Recognition of a DUF2750 domain-containing protein by a nanobody

The site on this DUF2750 domain-containing protein from Exiguobacterium posed a mixed chemical problem. Aspartates, which are costly to strip of water, lay among nonpolar side chains and beside a loop with backbone groups available for hydrogen bonding. A binder had to accommodate all three.

Target sequence: MFINKEQSAEQAELFLETVLETGAVYGLSKFEQSGWTNCPSNQEESDVLLFFSSKSAAKALQTKEWADYHLIRLDLDLFMDGWLPNMIDDGLYCGLDWGPELVGLELDPENVLADLEGSHDSGAS

Starting nanobody: EVQLVESGGGLVQTGDSLRLSCAASGSTISNYRAAWFRQAPGKQRELVARVNSKGETHYADFAKVRFTISRDTAKQTVYLQMSSLRPEDTAVYYCAVFQRLSLYWGQGTQVTVSS

All structures and binding effects described here were computed rather than measured. Numbering is sequential along each chain and follows no antibody scheme. Every replacement was made in the binder, whose variable loops are called CDR1, CDR2 and CDR3. The starting nanobody served as the first running best.

1. Once F98→I and R100→K were introduced into CDR3, the predicted interaction weakened greatly. Binder F98 had rested on the target's helical G82 and N86, while binder R100 formed a salt bridge with target D47. The new design could not be placed reliably, and neither replacement could be blamed alone.

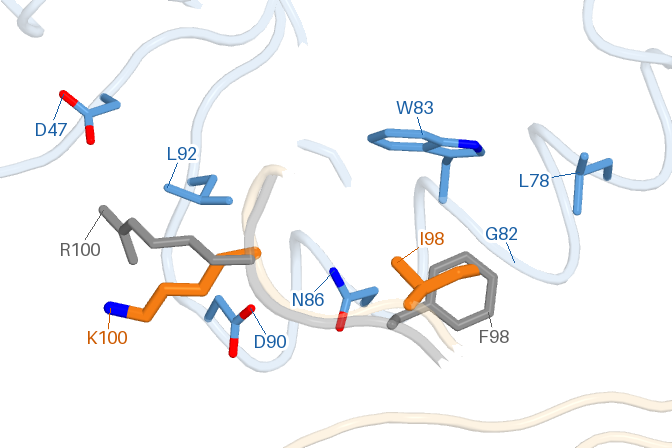
F98→I and R100→K near target D47, G82 and N86, with old side chains gray, new ones orange and target residues blue. In every panel, a dashed line is a polar contact in that particular model; some don't hold up in repeat predictions, and the text doesn't count them.

2. It seemed that L101→D left predicted affinity higher, and this design became the running best. The CDR3 leucine had touched target N38 and L49. Aspartate kept the backbone hydrogen bonds to target G35 and W36 and added a hydrogen bond to N38, while binder S102 gained one to the G35 backbone. These polar gains may have outweighed the lost packing.

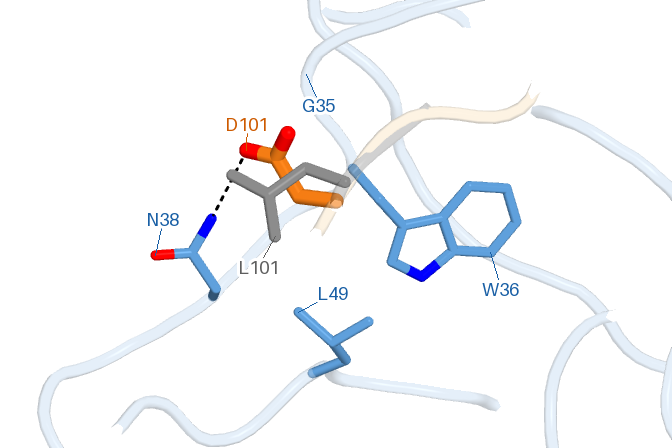
L101→D with target G35, W36, N38 and L49.

3. Per the model, binding after D101→T, L103→V and Y104→L moved downward from the running best. Threonine lacked the hydrogen bond to target N38. Valine still met target W83 but lost L78 and the backbone bond to Q33, and leucine 104 only grazed target Q33 where tyrosine had met S34. Any of these CDR3 losses could have contributed.

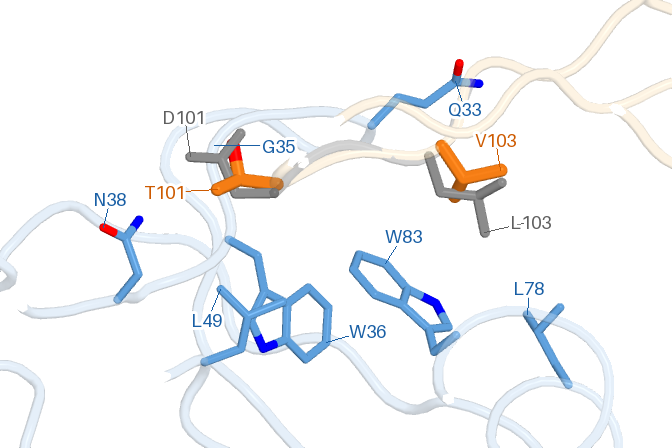
D101→T and L103→V with target Q33, N38, L78 and W83.

4. F98→Q was expected to weaken binding severely. A flexible polar amide replaced the ring that had lain against target G82 and N86, and no dependable complex emerged. Because glycine leaves a helix backbone uncovered, a flat ring may have been especially suited to this spot.

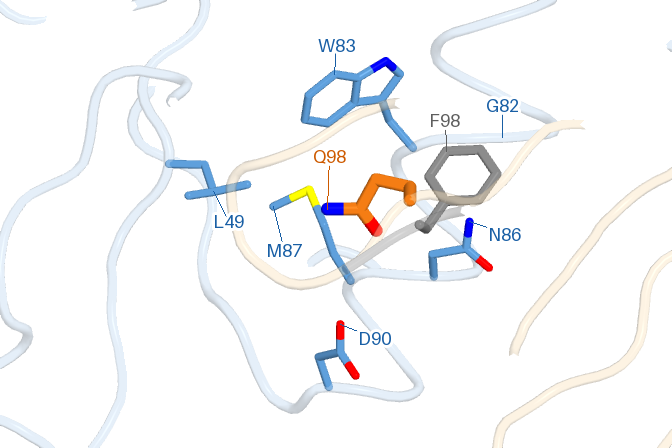
F98→Q with target G82, W83 and N86.

5. The Y104→N variant seemed, by prediction, to bind less strongly than the running best. Tyrosine had leaned on target S34, whereas asparagine scarcely reached Q33, and binder D101 lost its hydrogen bond to target N38. The larger side chain perhaps helped to seat CDR3 along the target loop.

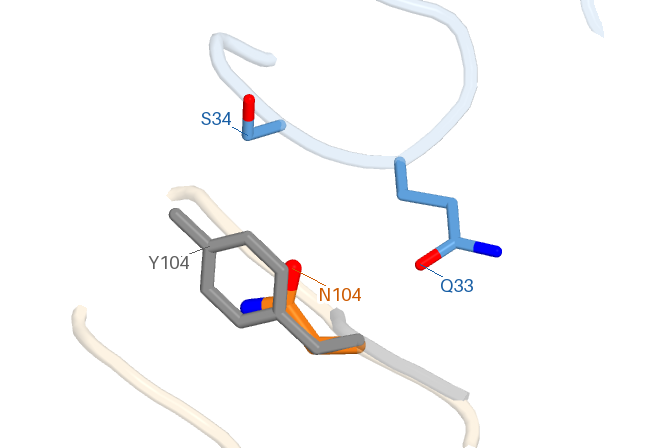
Y104→N with target Q33 and S34.

6. Judged against the running best, F98→L conferred greatly diminished predicted binding. Leucine still contacted target G82 and N86, so the local contacts did not explain the drop, although packing was lost between binder R33 and target D90 and between binder N52 and target D89. Hydrophobic character alone was apparently insufficient here.

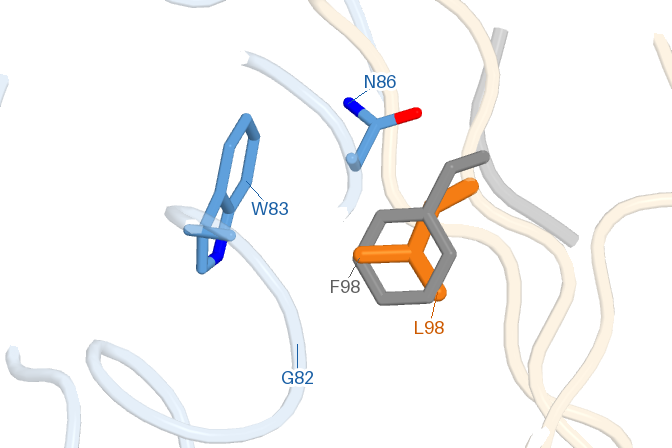
F98→L with target G82, W83 and N86.

7. With F98→Y, R100→Q and Y104→G in place, the modelled interaction weakened sharply. These replacements added a hydroxyl to the ring facing target G82, removed the charge paired with target D47, and deleted the side chain beside target S34. No trustworthy arrangement was found, and their effects could not be separated.

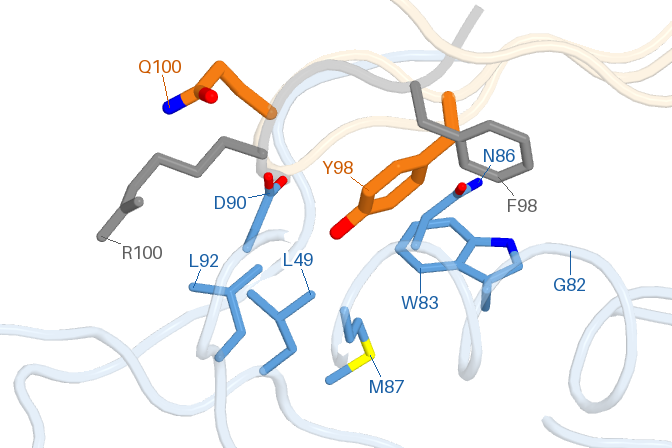
F98→Y and R100→Q with target G82, N86, D90 and L92.

8. It appeared that R33→H and D101→F left computed affinity higher, and both were carried forward. In CDR1, histidine gave up arginine's salt bridges to target D89 and D90 but touched both, along with N86, and hydrogen-bonded to D90. Phenylalanine preserved the backbone pairing at 101 and covered the target's strand residues N38, D47 and L49. Broader packing may have offset the hydrogen bonds lost by binder S53 and S102, although neither replacement was tested alone.

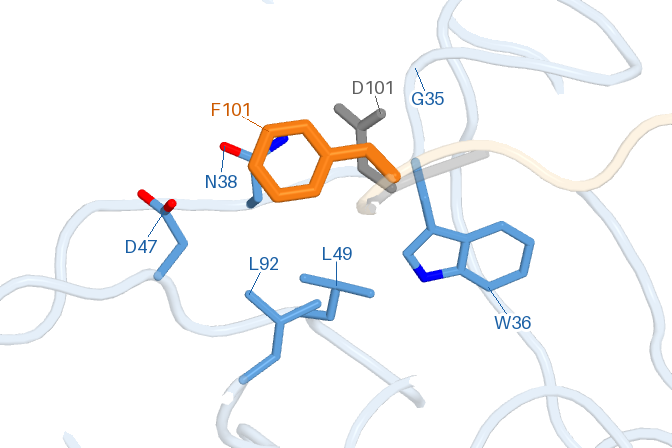
D101→F with target N38, D47 and L49.

9. According to the model, binding after F101→Q and Y104→L fell far below the running best. Glutamine maintained the backbone bonds to target G35 and W36 but left N38, D47 and L49, while leucine kept target Q33 and lost S34. Binder H33 also parted from target D89 and D90. Backbone pairing apparently could not make up for these losses.

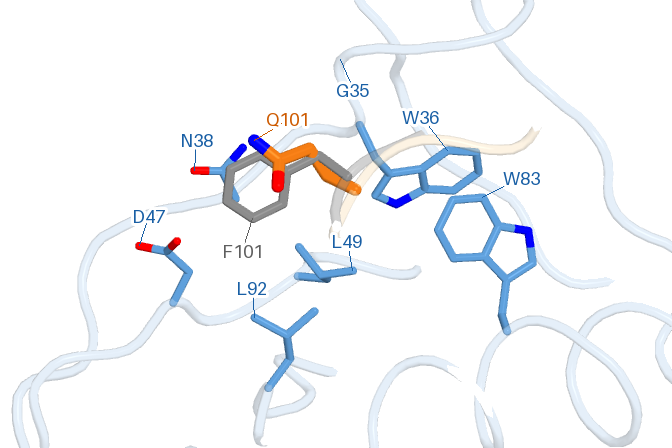
F101→Q with target G35, W36, N38, D47 and L49.

10. Together, N52→R, L103→N and Y104→Q were expected to weaken binding greatly. Binder N52 in CDR2 had touched target D89, binder L103 had met target L78 and W83, and binder Y104 had lain along target Q33 and S34. The new binding geometry was uncertain. A polar amide facing leucine's nonpolar partners was one plausible cost.

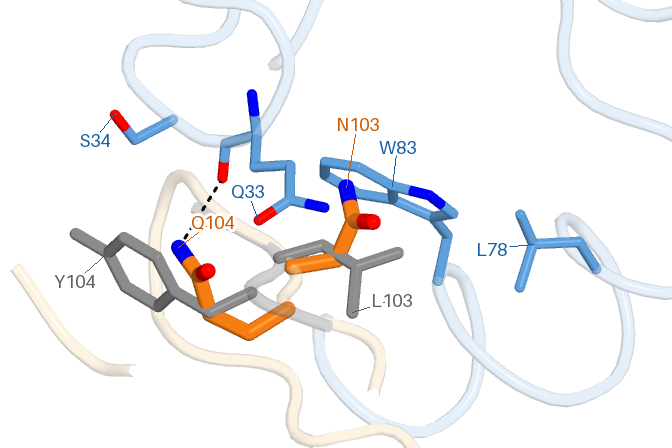
L103→N and Y104→Q with target Q33, S34, L78 and W83.

11. The H33→Y variant was predicted to bind far less strongly than the running best. Tyrosine lay against target P85 and N86, abandoning D89 and the hydrogen bond to D90. Binder S53 regained hydrogen bonds to target D89 without rescuing the design, which suggested that contact between position 33 and the aspartate pair mattered more.

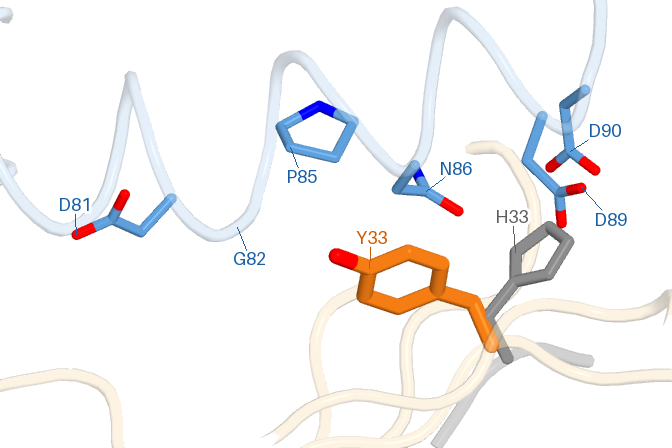
H33→Y with target P85, N86, D89 and D90.

12. Compared with the running best, F98→V and F101→W conferred much poorer computed binding. Valine removed the ring over target G82 and N86, while tryptophan enlarged the one against target N38, D47 and L49. No reliable complex was obtained. Earlier results made position 98 suspect, leaving tryptophan's own effect unknown.

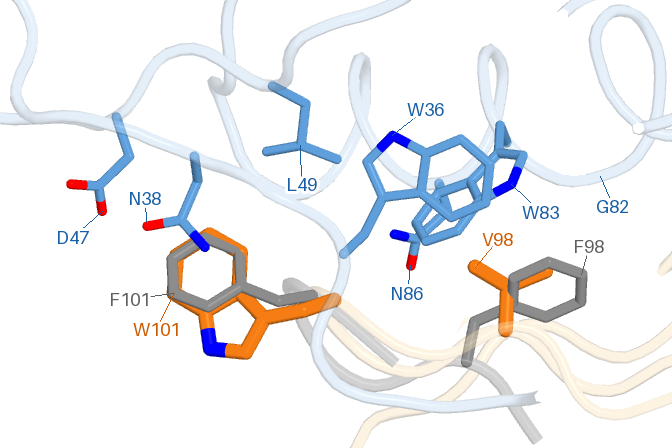
F98→V and F101→W with target N38, D47, L49, G82 and N86.

13. After R50→H, F101→I and S102→F were introduced, the predicted interaction weakened markedly. The binder shifted, and its CDR2 residue 50 moved from target P85 to L78. Isoleucine touched target L49 and L92 without the backbone bonds to G35 and W36, and phenylalanine 102 merely brushed target S34, serine's former partner, and G35. Binder H33 also lost the aspartate pair, so the disruption was widespread.

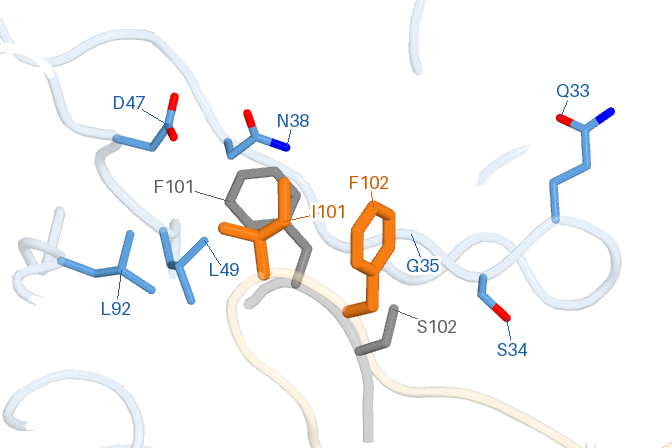
F101→I and S102→F with target S34, G35, L49 and L92.

14. It seemed that R50→M and L103→A left modelled affinity much lower. In a displaced complex, methionine met target G82 and W83 instead of P85. Alanine lost target L78 and W83, and its backbone bonded to G35 instead of Q33. The binder's framework residues F37 and L47 lost contacts too, suggesting that one or both original side chains helped to position the nanobody.

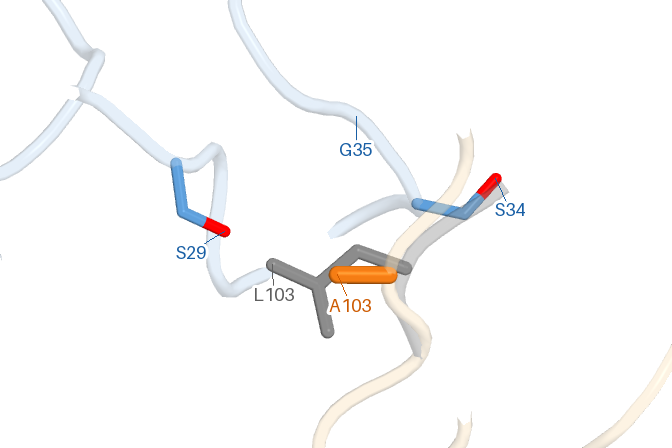
L103→A with target S29, S34 and G35, the old binder superimposed on the new pose.

15. Per the model, binding after N31→D moved neither clearly up nor down, and the running best was retained. Neither side chain at this CDR1 position held a persistent target contact. Binder F98 gained contact with target W83, to no evident benefit.

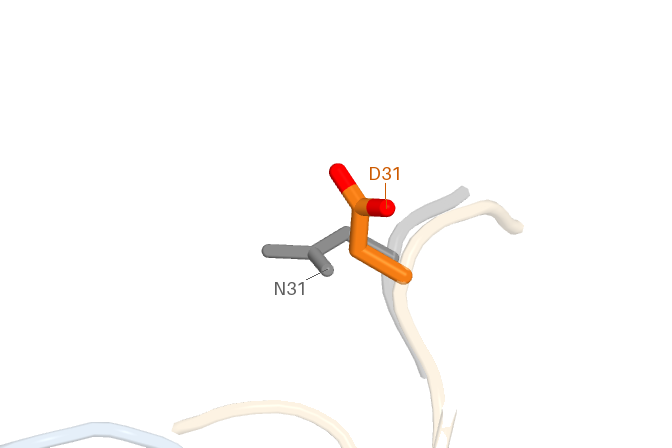
N31→D, with no target residue near enough to draw.

16. T28→D, N31→D and Q99→D were expected to improve binding, and this design became the running best. None of these CDR1 and CDR3 positions steadily touched the target before or after. Elsewhere, binder S102 recovered its hydrogen bond to target G35, binder F98 exchanged target G82 for W83, and binder L103 lost target L78. The contacts gave no clear explanation, and N31→D alone had made little difference.

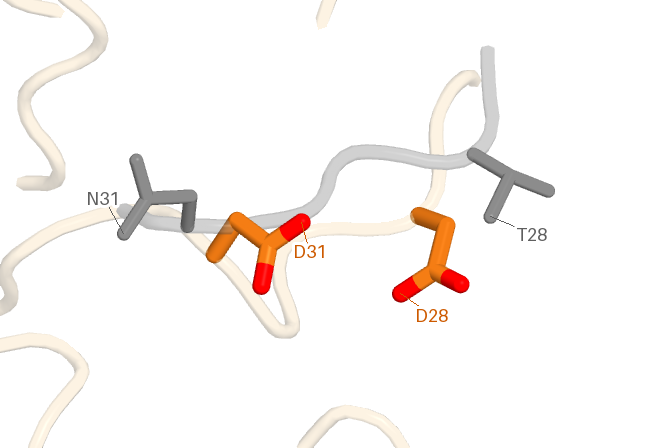
T28→D and N31→D, with no target residue near enough to draw.

17. The design bearing R50→Y, F101→K and L103→M seemed in the model to bind much less strongly than the running best. The binder shifted, and tyrosine lacked the salt bridge that arginine now made with target D89. Lysine paired with target D47 but lost the backbone bonds to G35 and W36, while methionine left target Q33, G82 and W83 for W36. The new ion pair apparently could not compensate.

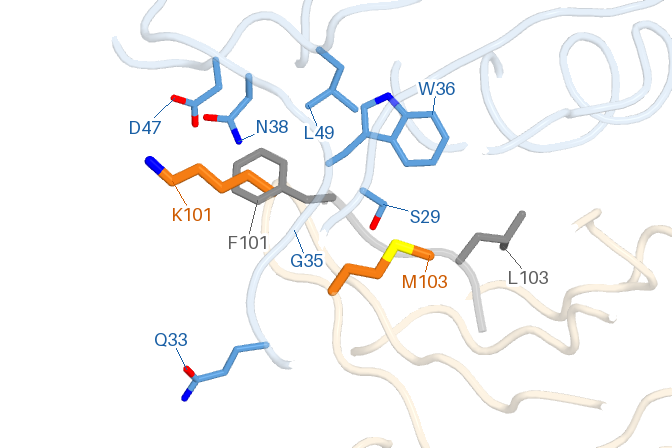
F101→K and L103→M with target Q33, G35, W36 and D47.

18. Judged against the running best, R50→F and L103→W conferred sharply diminished predicted binding. The nanobody adopted a different orientation, with phenylalanine on target L78, G82 and W83 rather than P85 and D89. Tryptophan still reached target W83 but lacked the backbone bond to Q33. Added bulk, lost charge or both may have disfavored the earlier arrangement.

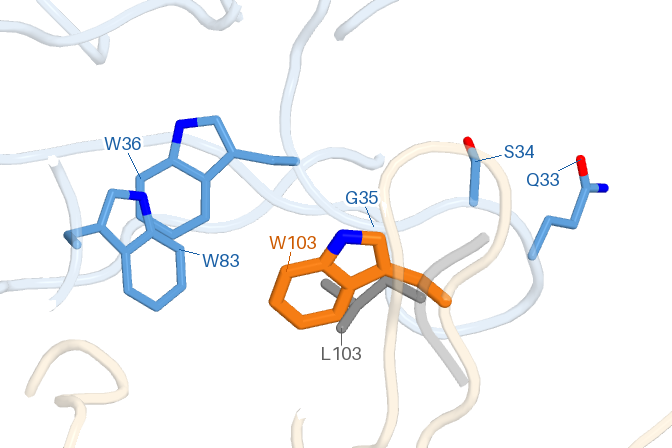
L103→W with target Q33, S34, G35 and W83, the old binder superimposed on the new pose.

19. Once Y32→F, H33→R and F101→L were introduced, the computed interaction weakened greatly. Binder position 32 had no stable target contact in either form. Arginine restored salt bridges to target D89 and D90, while leucine kept the backbone pairing but no longer reached target D47. The result was consistent with a preference for histidine and phenylalanine together, although an indirect effect of Y32→F remained possible.

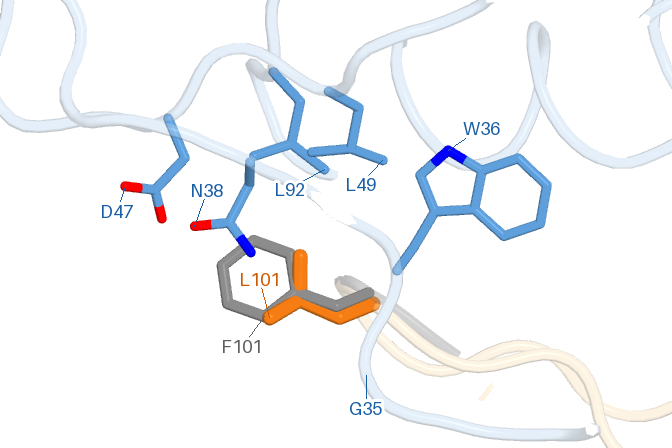
F101→L with target N38, D47 and L49.

Design 16 was the best overall, with predicted binding far better than that of the starting nanobody and a confidently modelled interface. It carried T28→D, N31→D, R33→H, Q99→D and L101→F, the last by way of aspartate.

Final sequence: EVQLVESGGGLVQTGDSLRLSCAASGSDISDYHAAWFRQAPGKQRELVARVNSKGETHYADFAKVRFTISRDTAKQTVYLQMSSLRPEDTAVYYCAVFDRFSLYWGQGTQVTVSS

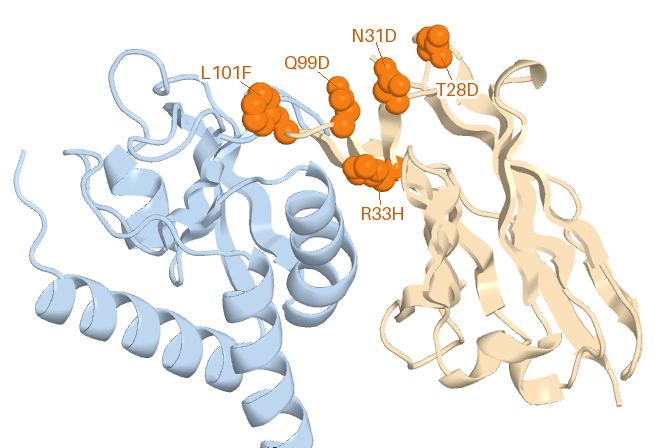
The final complex, with the target pale blue, the binder pale orange and side chains differing from the start as orange spheres.

The predictions favored a binder whose CDR3 backbone paired with target Q33, G35 and W36 through positions 101 and 103. Side-chain packing accompanied this pairing: phenylalanine at 98 against the target helix, leucine at 103 against target W83, and tyrosine at 104 beside target S34. At binder position 101, a hydrogen-bonding aspartate surpassed leucine, and phenylalanine spanning target N38, D47 and L49 did better still when accompanied by histidine at 33.

The target's acidic groups were best met by binder H33 at target D90, binder R50 at target D89 and binder R100 at target D47, although these two arginines were never replaced alone. Added aspartates outside the contact surface were favored as a group, for unclear reasons. The predictions argued most directly against leucine or glutamine at binder position 98, tyrosine at 33 and asparagine at 104, and more broadly against combinations that pulled the CDR3 backbone out of register with the target loop.